A tryptophan in a helix near the N-terminus marked the site examined on the target, an AraC family HTH transcriptional regulator from Hungatella. A phenylalanine in the adjoining loop offered a second aromatic surface, and several acidic residues lay nearby. The binder was a helical minibinder of 85 residues.

Target sequence: MKIEFYREQDWLFSGEDGICTKIAFQDADTRSHNHNYYEFFLVGAGSATHHINDKKKIVNTGALVFIRPKDVHSFQNPSSDFCFYNLLVSRGTMDSCFSFLGTGCNADQLMENEMPPFRQLLPAELNNLLPSFEQLAIAHELNIVRFNTLLRAATVNLLTSYFLSYNLKLSHDIPTWLGLLALEMQKQQNYQEGLNALYRISQKSPEYLCRVFKKHLNKTPTEFINDIRIANAKLALEYTNRSILQICEEVGFDNTSHFYHLFKKDTGLSPKAFRELSSEVSVSQAP

Starting binder sequence: SGRVLRAVRRLLRAARSPRTTPELRDNALSVGGEIQAVEGAGDLAEADRLRWGWIPRLQILKRRAQYGDDPELAAAAQRVVDALS

Backbone model:
Amino acid sequence: MKIEFYREQDWLFSGEDGICTKIAFQDADTRSHNHNYYEFFLVGAGSATHHINDKKKIVNTGALVFIRPKDVHSFQNPSSDFCFYNLLVSRGTMDSCFSFLGTGCNADQLMENEMPPFRQLLPAELNNLLPSFEQLAIAHELNIVRFNTLLRAATVNLLTSYFLSYNLKLSHDIPTWLGLLALEMQKQQNYQEGLNALYRISQKSPEYLCRVFKKHLNKTPTEFINDIRIANAKLALEYTNRSILQICEEVGFDNTSHFYHLFKKDTGLSPKAFRELSSEVSVSQAP
Amino acid sequence: SGRVLRAVRRLLRAARSPRTTPELRDNALSVGGEIQAVEGAGDLAEADRLRWGWIPRLQILKRRAQYGDDPELAAAAQRVVDALS
């Protein structure tokens, strides 16, 4: 079987970090190919048989797929209404996005799967995401000066919103319920309440939670909650005029001495000194 | 073929018009120069391989030229697409 190898320079004008285009059924590539760049594709309508690494998968409206350089793929048997948005991201641009996101993106995990990472979007998710691809395709078509910036932002969003979640069950042994619990604890009513919210939401014993938090998050449940509280206290000191005592209570500490200790341990500064420093930086931008 | 080369020469000439924006000019010179080099060398296999990238870039160039009120560049880009088809 002949496998075509495409290079990003086959598609890109000079200075482009990538392309976003809408592809109709008659233009879907039926040749087996791989390439030296990355792609995301989003099926906007219809269906096709996606041949990938000697396997087949039907892709339907709402399929979102991350194609890696190693993947050999083609489209076969598209329906007459089949269309998709293709987001080509240059190798250098994708490498920069991974570097910017750091270890939280877990790029090695995205590359390890035999099949390319895949999401079947729910209708509400598709309705939210599809206009973003449409806007990118229009921006590329119209040669909008900021296209490369918009493409980079979209790439970061796709990775963080759709493909980090893809790996929650498979990557780093973090159970899905623990990831969801961590997200719920970011809400003010929950971190303000503290351990009782953690026990209520997780439905797990304190002993089990301690083991799981130590194993996967390298901290105790109390340390985890207090880290969230201190992070929000920093925001409140920076962006509000609330008193230090009000902030302490609002983020969930019932002991001001403990709050001051943890805050200073985290930042190296008292809450008052932290607020004063933040005010000085803000004032430096005079018209 | 000679038809492709004639169409590309017209594209490259239209791209040098003072009315053509620097970005449209760079786009046209990049894709047009590549077509001219490959077709001029007579490398039919390389031309067939690269056609998949030439046609979409020329179609984008045409639409960008239409948006930018550059109808001569748009027409020249379409002539190259027609010659490649």

All structures and binding outcomes described here were computational predictions, and none was measured.

In the starting model, Asn27 and Val31 of binder helix 2 rested against target Phe13. From helix 3, Trp52 and Arg57 met target Trp11, while Ile60, Arg63, Arg64 and Tyr67 lined the target segment from His140 to Asn143. Each variant was made from, and compared with, the best design so far, termed the reference.

## Variant 1: I60K

Introducing I60K was predicted to lower binding to the target. Ile60, in binder helix 3, had lain against target His140, and the lysine variant could not be placed reliably. A flexible, charged side chain was probably a poor replacement for a compact hydrophobic one against this ring. Isoleucine was retained.

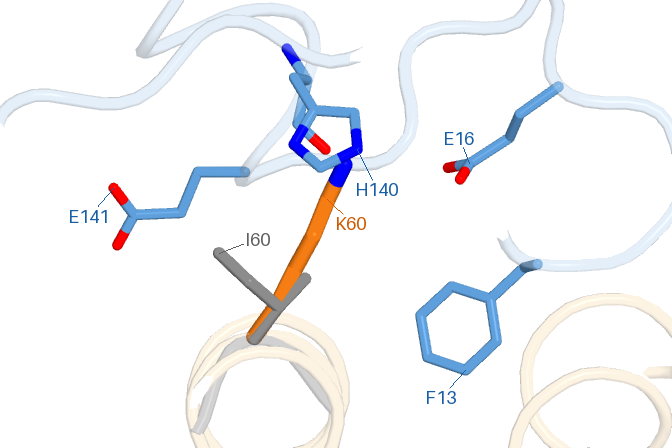
I60K laid onto the reference pose, with the old side chain in gray, the new one in orange, and target Phe13, Glu16, His140 and Glu141 in blue. Only one of the repeated predictions is pictured each time, with dashes for its possible hydrogen bonds; the text follows the consensus of the predictions, so the two can differ.

## Variant 2: Y67Q

The substitution modeled here was Y67Q, and it appeared to impair binding. Tyr67 of binder helix 3 had covered target Leu142. No dependable pose emerged with glutamine, but its small polar amide would be expected to shield a leucine less well than an aromatic ring. The reference was unchanged.

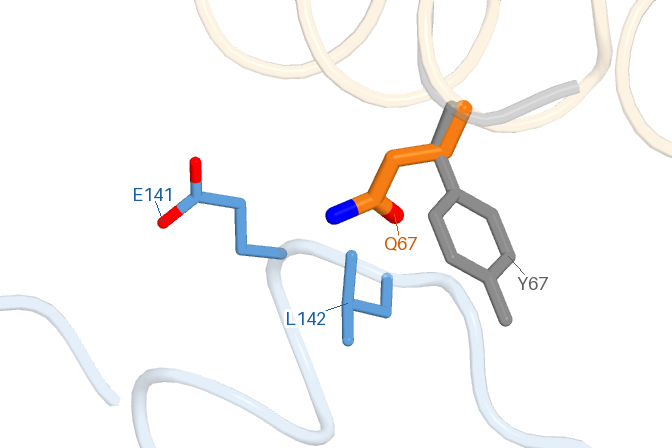
Y67Q laid onto the reference pose beside target Glu141 and Leu142.

## Variant 3: N27A

With N27A, the predicted complex stayed about as strong as before. Asn27 in binder helix 2 had touched target Phe13, and alanine did the same, suggesting that this contact did not require the amide. The substitution was not carried forward.

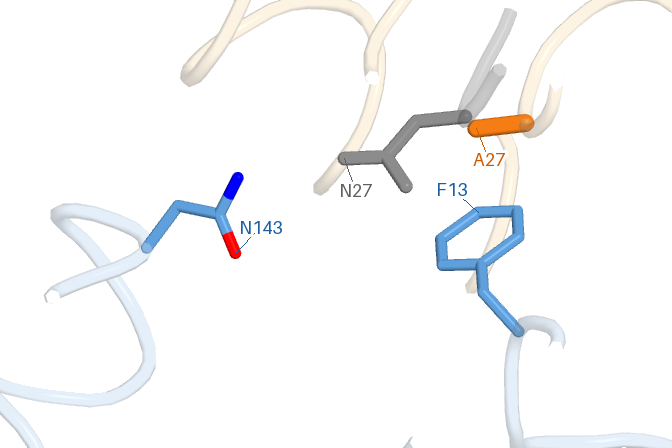
N27A with target Phe13 and Asn143.

## Variant 4: R64K

Introducing R64K lowered predicted binding. Arg64 in binder helix 3 had formed a salt bridge with target Glu16, donated a hydrogen bond to the His140 backbone and contacted Asn143. The variant's placement was uncertain. Since lysine preserved the charge, the loss pointed to the reach and multiple hydrogen-bond donors of arginine, which was kept.

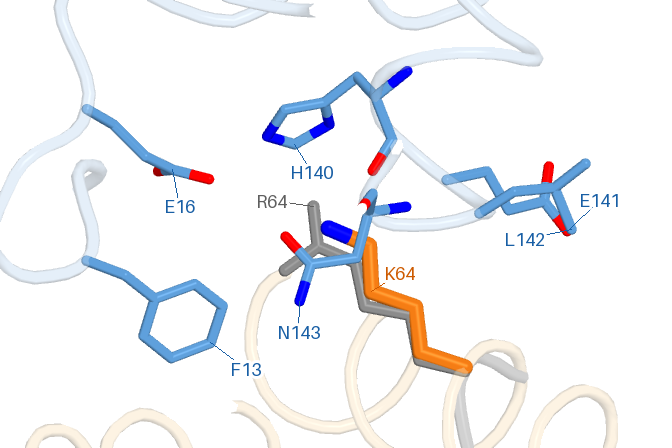
R64K laid onto the reference pose near target Glu16, His140 and Asn143.

## Variant 5: R57F

When R57F was modeled, it appeared to impair binding and was set aside. Arg57 in binder helix 3 had lain against target Trp11 and Phe13 while hydrogen bonding to the Asp10 backbone. Phenylalanine could offer packing but no side-chain hydrogen bond, a plausible cost, although the model gave no trustworthy arrangement in which to check it.

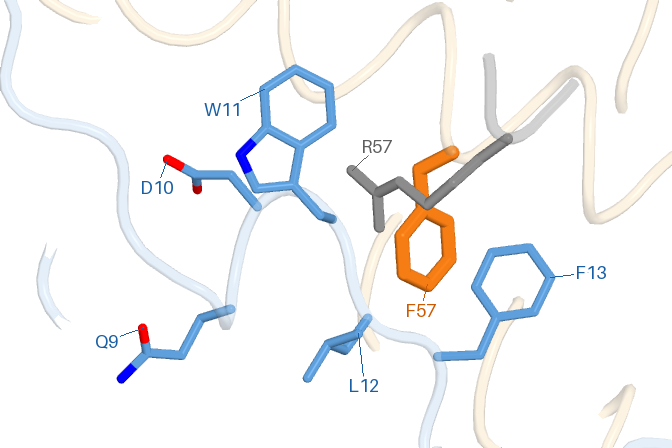
R57F with target Asp10, Trp11, Leu12 and Phe13.

## Variant 6: N27S

After N27S, the computed strength of the complex remained much the same. Whether serine preserved the contact of binder Asn27 with target Phe13 was unclear, because the pose was poorly defined. Together with the alanine result, this tentatively suggested tolerance of small side chains. The reference kept asparagine.

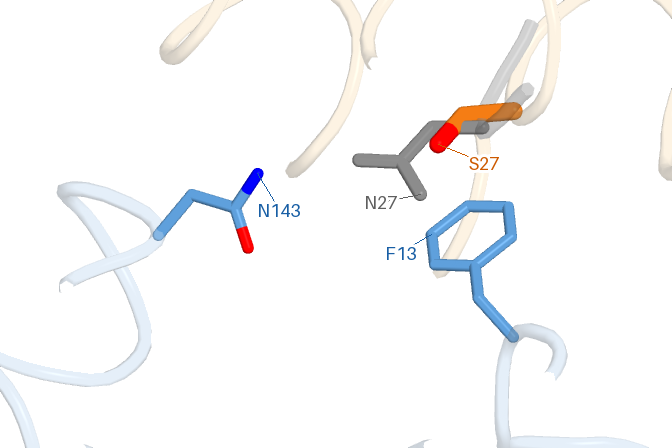
N27S with target Phe13 and Asn143.

## Variant 7: R57P

Introducing R57P was predicted to reduce binding, and it was not adopted. The variant had no reliable orientation on the target. Proline could not donate the hydrogen bond that binder Arg57 had made to target Asp10, probably lacked the reach to span Trp11 and Phe13, and may also have distorted helix 3.

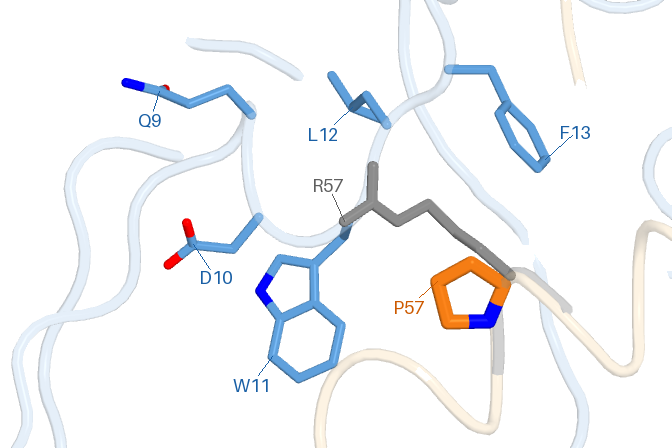
R57P laid onto the reference pose near target Asp10, Trp11 and Phe13.

## Variant 8: R64Y

The change modeled in this case was R64Y, which appeared to weaken binding. Contacts for the tyrosine could not be assigned with confidence. Although large and capable of hydrogen bonding, it lacked the charge with which binder Arg64 had paired with target Glu16, a likely part of the loss. The starting design remained the reference.

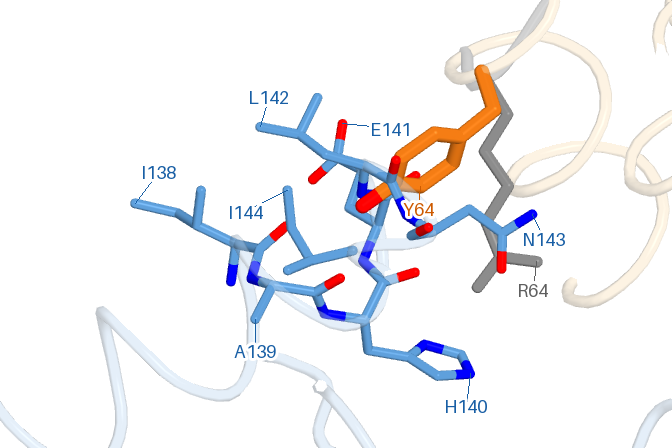
R64Y laid onto the reference pose near target His140, Glu141, Asn143 and Ile144.

## Variant 9: G53P

Owing to G53P, the predicted complex strengthened, and this variant became the reference. Gly53 in binder helix 3 had only grazed target Asp10 and Trp11, whereas proline settled against both. Binder Leu50 also gained contact with Asp10, while Arg57 lost its hydrogen bond to that residue's backbone. Proline is often costly within a helix, but here its ring apparently filled space that glycine had left open.

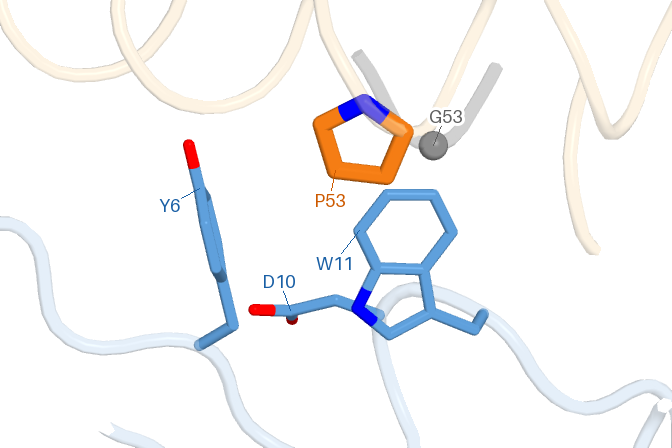
G53P with target Tyr6, Asp10 and Trp11.

## Variant 10: P56I

Introducing P56I raised predicted binding, and it was carried forward. Both residues at this helix 3 position contacted target Trp11. Elsewhere, binder Asp48 gained a salt bridge with target Arg31 and binder Ile60 renewed its contact with target His140, while binder Trp52 lost interactions with target Tyr6 and Asp29. Isoleucine may have fitted the indole better, or allowed a more regular helix by restoring a backbone amide hydrogen.

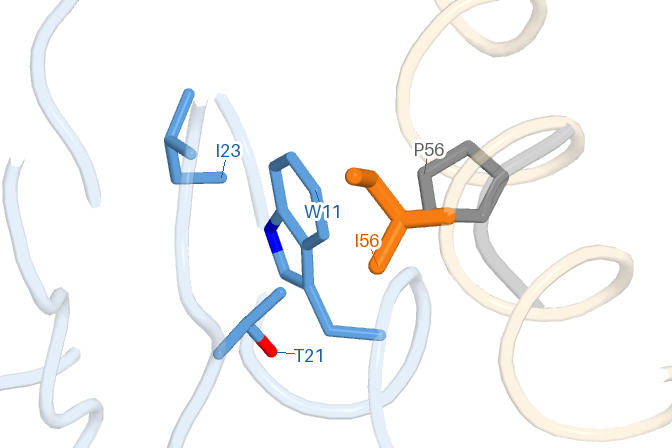
P56I with target Trp11, Thr21 and Ile23.

## Variant 11: R64A

As modeled, R64A appeared to impair binding severely. In the reference, binder Arg64 paired with target Glu16, hydrogen bonded to both the backbone and side chain of His140, and touched Asn143. Alanine merely brushed target Glu141. An unfavorable approach of binder Asp48 to target Glu4 also disappeared, but evidently did not compensate for the missing polar network. Arginine was retained.

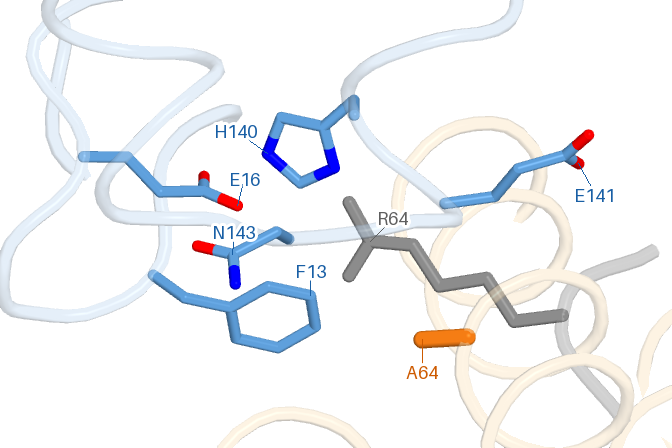
R64A with target Glu16, His140, Glu141 and Asn143.

## Variant 12: S85R

With S85R, the computed complex grew stronger, giving a new reference. Ser85, in the loop at the binder's C-terminus, had made no consistent contact, whereas arginine formed a salt bridge with target Asp27. The long cationic side chain presumably reached a carboxylate that serine could not, extending the interface.

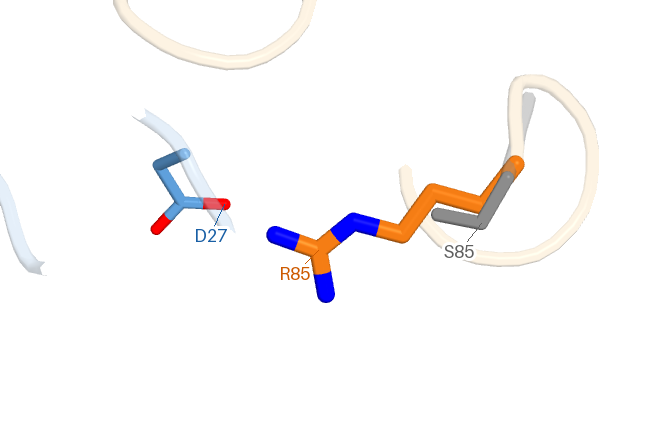
S85R with target Asp27.

## Variant 13: E23F+S30Q

Introducing E23F+S30Q was predicted to raise binding, and both helix 2 substitutions entered the reference. Binder Glu23 had hydrogen bonded to target Asn143, while phenylalanine instead lay against Ile144. Binder Ser30 had scarcely reached target Phe13, but glutamine contacted Phe13 and Ser14 and hydrogen bonded to the serine's backbone and side chain.

In helix 3, Arg57 gained a hydrogen bond to the target Leu12 backbone, Ile60 met target Ile19, and Arg64 exchanged contact with target Asn143 for Ile144. Hydrophobic packing and longer polar reach were both plausible benefits, but the contributions of the two substitutions could not be separated.

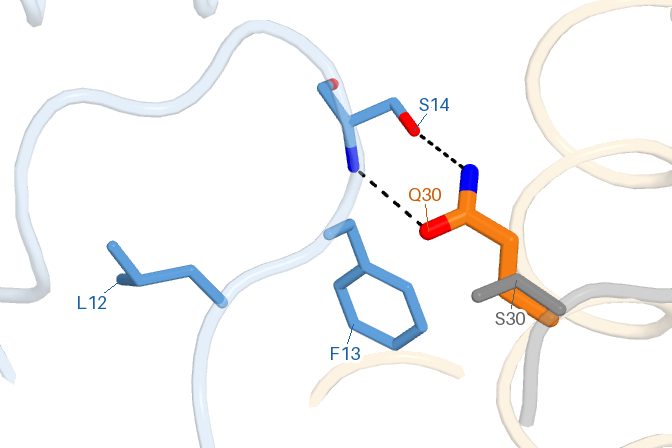
S30Q with target Leu12, Phe13 and Ser14.

## Variant 14: R64F

The modeled substitution R64F appeared to impair binding greatly and was rejected. Phenylalanine rested against target His140 and Glu141 but made neither arginine's salt bridge to Glu16 nor its hydrogen bonds to His140. Binder Gln30 and Arg57 also lost hydrogen bonds, to target Ser14 and Leu12 respectively. New packing of binder Trp52 and Ile56 against target His33 and Ile23 seemingly could not replace these polar interactions.

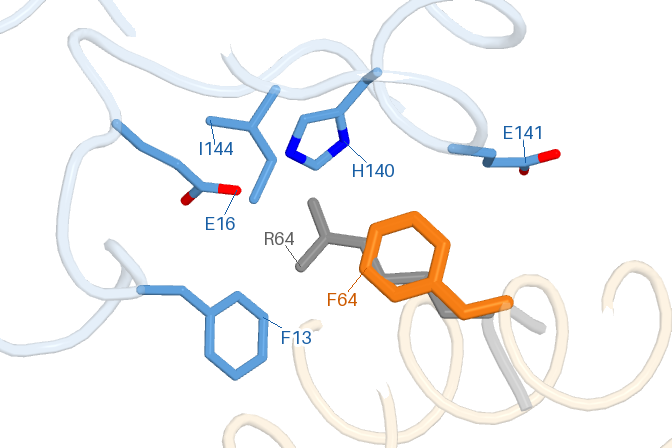
R64F with target Glu16, His140, Glu141 and Ile144.

## Variant 15: L50S+R57F

Owing to L50S+R57F, the predicted complex weakened markedly, and neither helix 3 substitution was kept. Binder Leu50 had leaned on target Asp10, whereas serine hydrogen bonded to target Arg31. Binder Phe57 contacted target Trp11, Leu12 and Phe13 but lacked arginine's hydrogen bonds to the Trp11 and Leu12 backbones.

Helix 2 contacts also rearranged: Phe23 left target Ile144 for Phe13 and Asn143, and Gln30 lost its hold on target Phe13 and the Ser14 backbone. The earlier result for R57F alone suggested that it contributed, although the share due to L50S remained unknown.

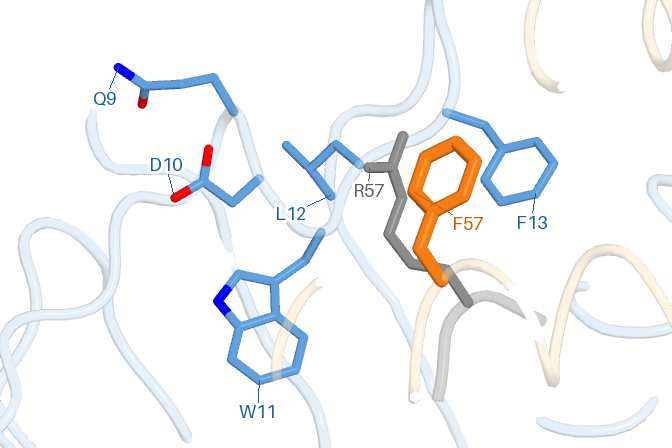
R57F with target Asp10, Trp11, Leu12 and Phe13.

## Variant 16: N27K

Introducing N27K sharply lowered predicted binding, so asparagine stayed. Lysine preserved the contact with target Phe13 and added a hydrogen bond to the Ser14 backbone. However, binder Arg57 lost its bond to target Leu12, Arg64 its bond to the target His140 side chain, and Ile60 its contact with target Ile19. Given the earlier tolerance of alanine and serine, the longer, charged residue in helix 2 may have disturbed the seating of helix 3.

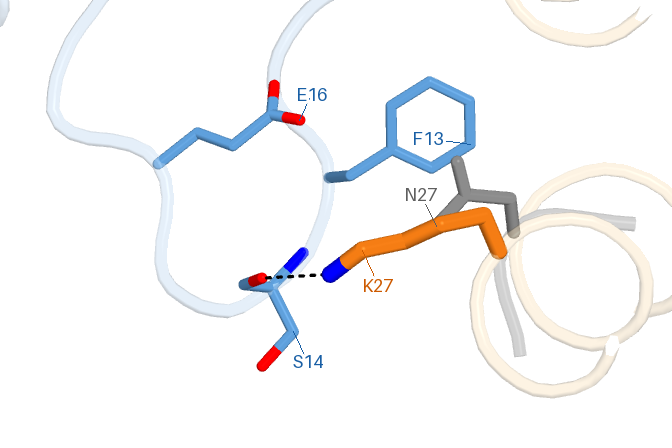
N27K with target Phe13, Ser14 and Glu16.

## Variant 17: R49I+P53G

The pair modeled here was R49I+P53G, and it appeared to impair binding substantially. Arg49 in binder helix 3 had contacted target Glu4, hydrogen bonded to Phe5 and Tyr6, and formed a salt bridge with Asp10, despite lying near the like-charged Arg7. Isoleucine only skimmed Arg7. Binder Pro53 had fitted against target Tyr6, Asp10 and Trp11, whereas glycine hardly reached Asp10.

The binder shifted, bringing Ile56 and Arg57 against target Asp10 and breaking a hydrogen bond from Gln30 to target Ser14. The earlier gain from G53P suggested that removing proline contributed, but the effect of R49I was not isolated. Neither substitution was adopted.

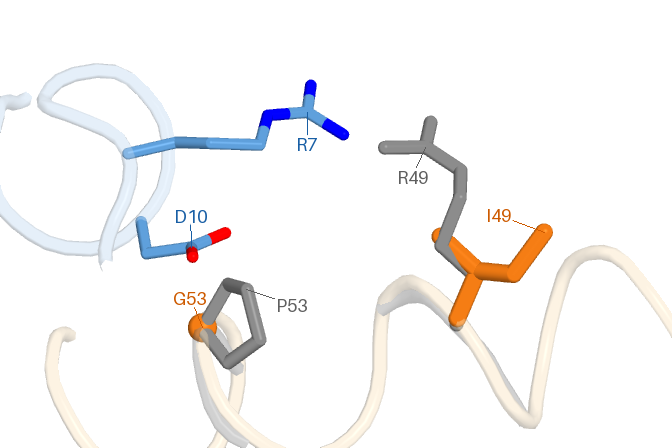
R49I+P53G near target Arg7 and Asp10, with the reference binder laid onto the new pose.

## The resulting design and the preferences of the site

The best design overall carried E23F+S30Q+G53P+P56I+S85R. It was predicted to bind far better than the starting design, and its interface was modeled with confidence.

Final binder sequence: SGRVLRAVRRLLRAARSPRTTPFLRDNALQVGGEIQAVEGAGDLAEADRLRWPWIIRLQILKRRAQYGDDPELAAAAQRVVDALR

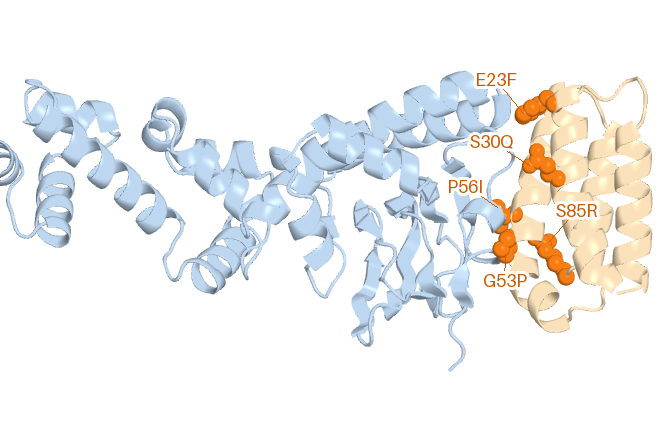
The whole final complex, with the target in pale blue, the binder in pale orange and side chains differing from the start as orange spheres.

The predictions favored an interface carried mainly by binder helix 3. They preferred arginine at position 64, linking target Glu16 and His140, over lysine, tyrosine, alanine or phenylalanine. At position 57 they preferred arginine, which combined packing on target Trp11 and Phe13 with hydrogen bonds to the target backbone, over phenylalanine or proline. Nonpolar surface was favored at binder Pro53 and Ile56 against target Trp11, at Ile60 against target Ile19 and His140, and at Tyr67 against target Leu142. Binder Arg49 and Leu50 engaged target Asp10, although neither was varied alone.

Beyond this helix, the models favored Phe23 and Gln30 as a pair, facing target Ile144 and Ser14, and a terminal arginine within reach of target Asp27. Binder position 27 accepted small, neutral side chains. The predictions argued against lysine at positions 27 and 60, glycine at 53, proline at 56 and glutamine at 67, and most consistently against replacing the hydrogen-bonding arginines at 57 and 64.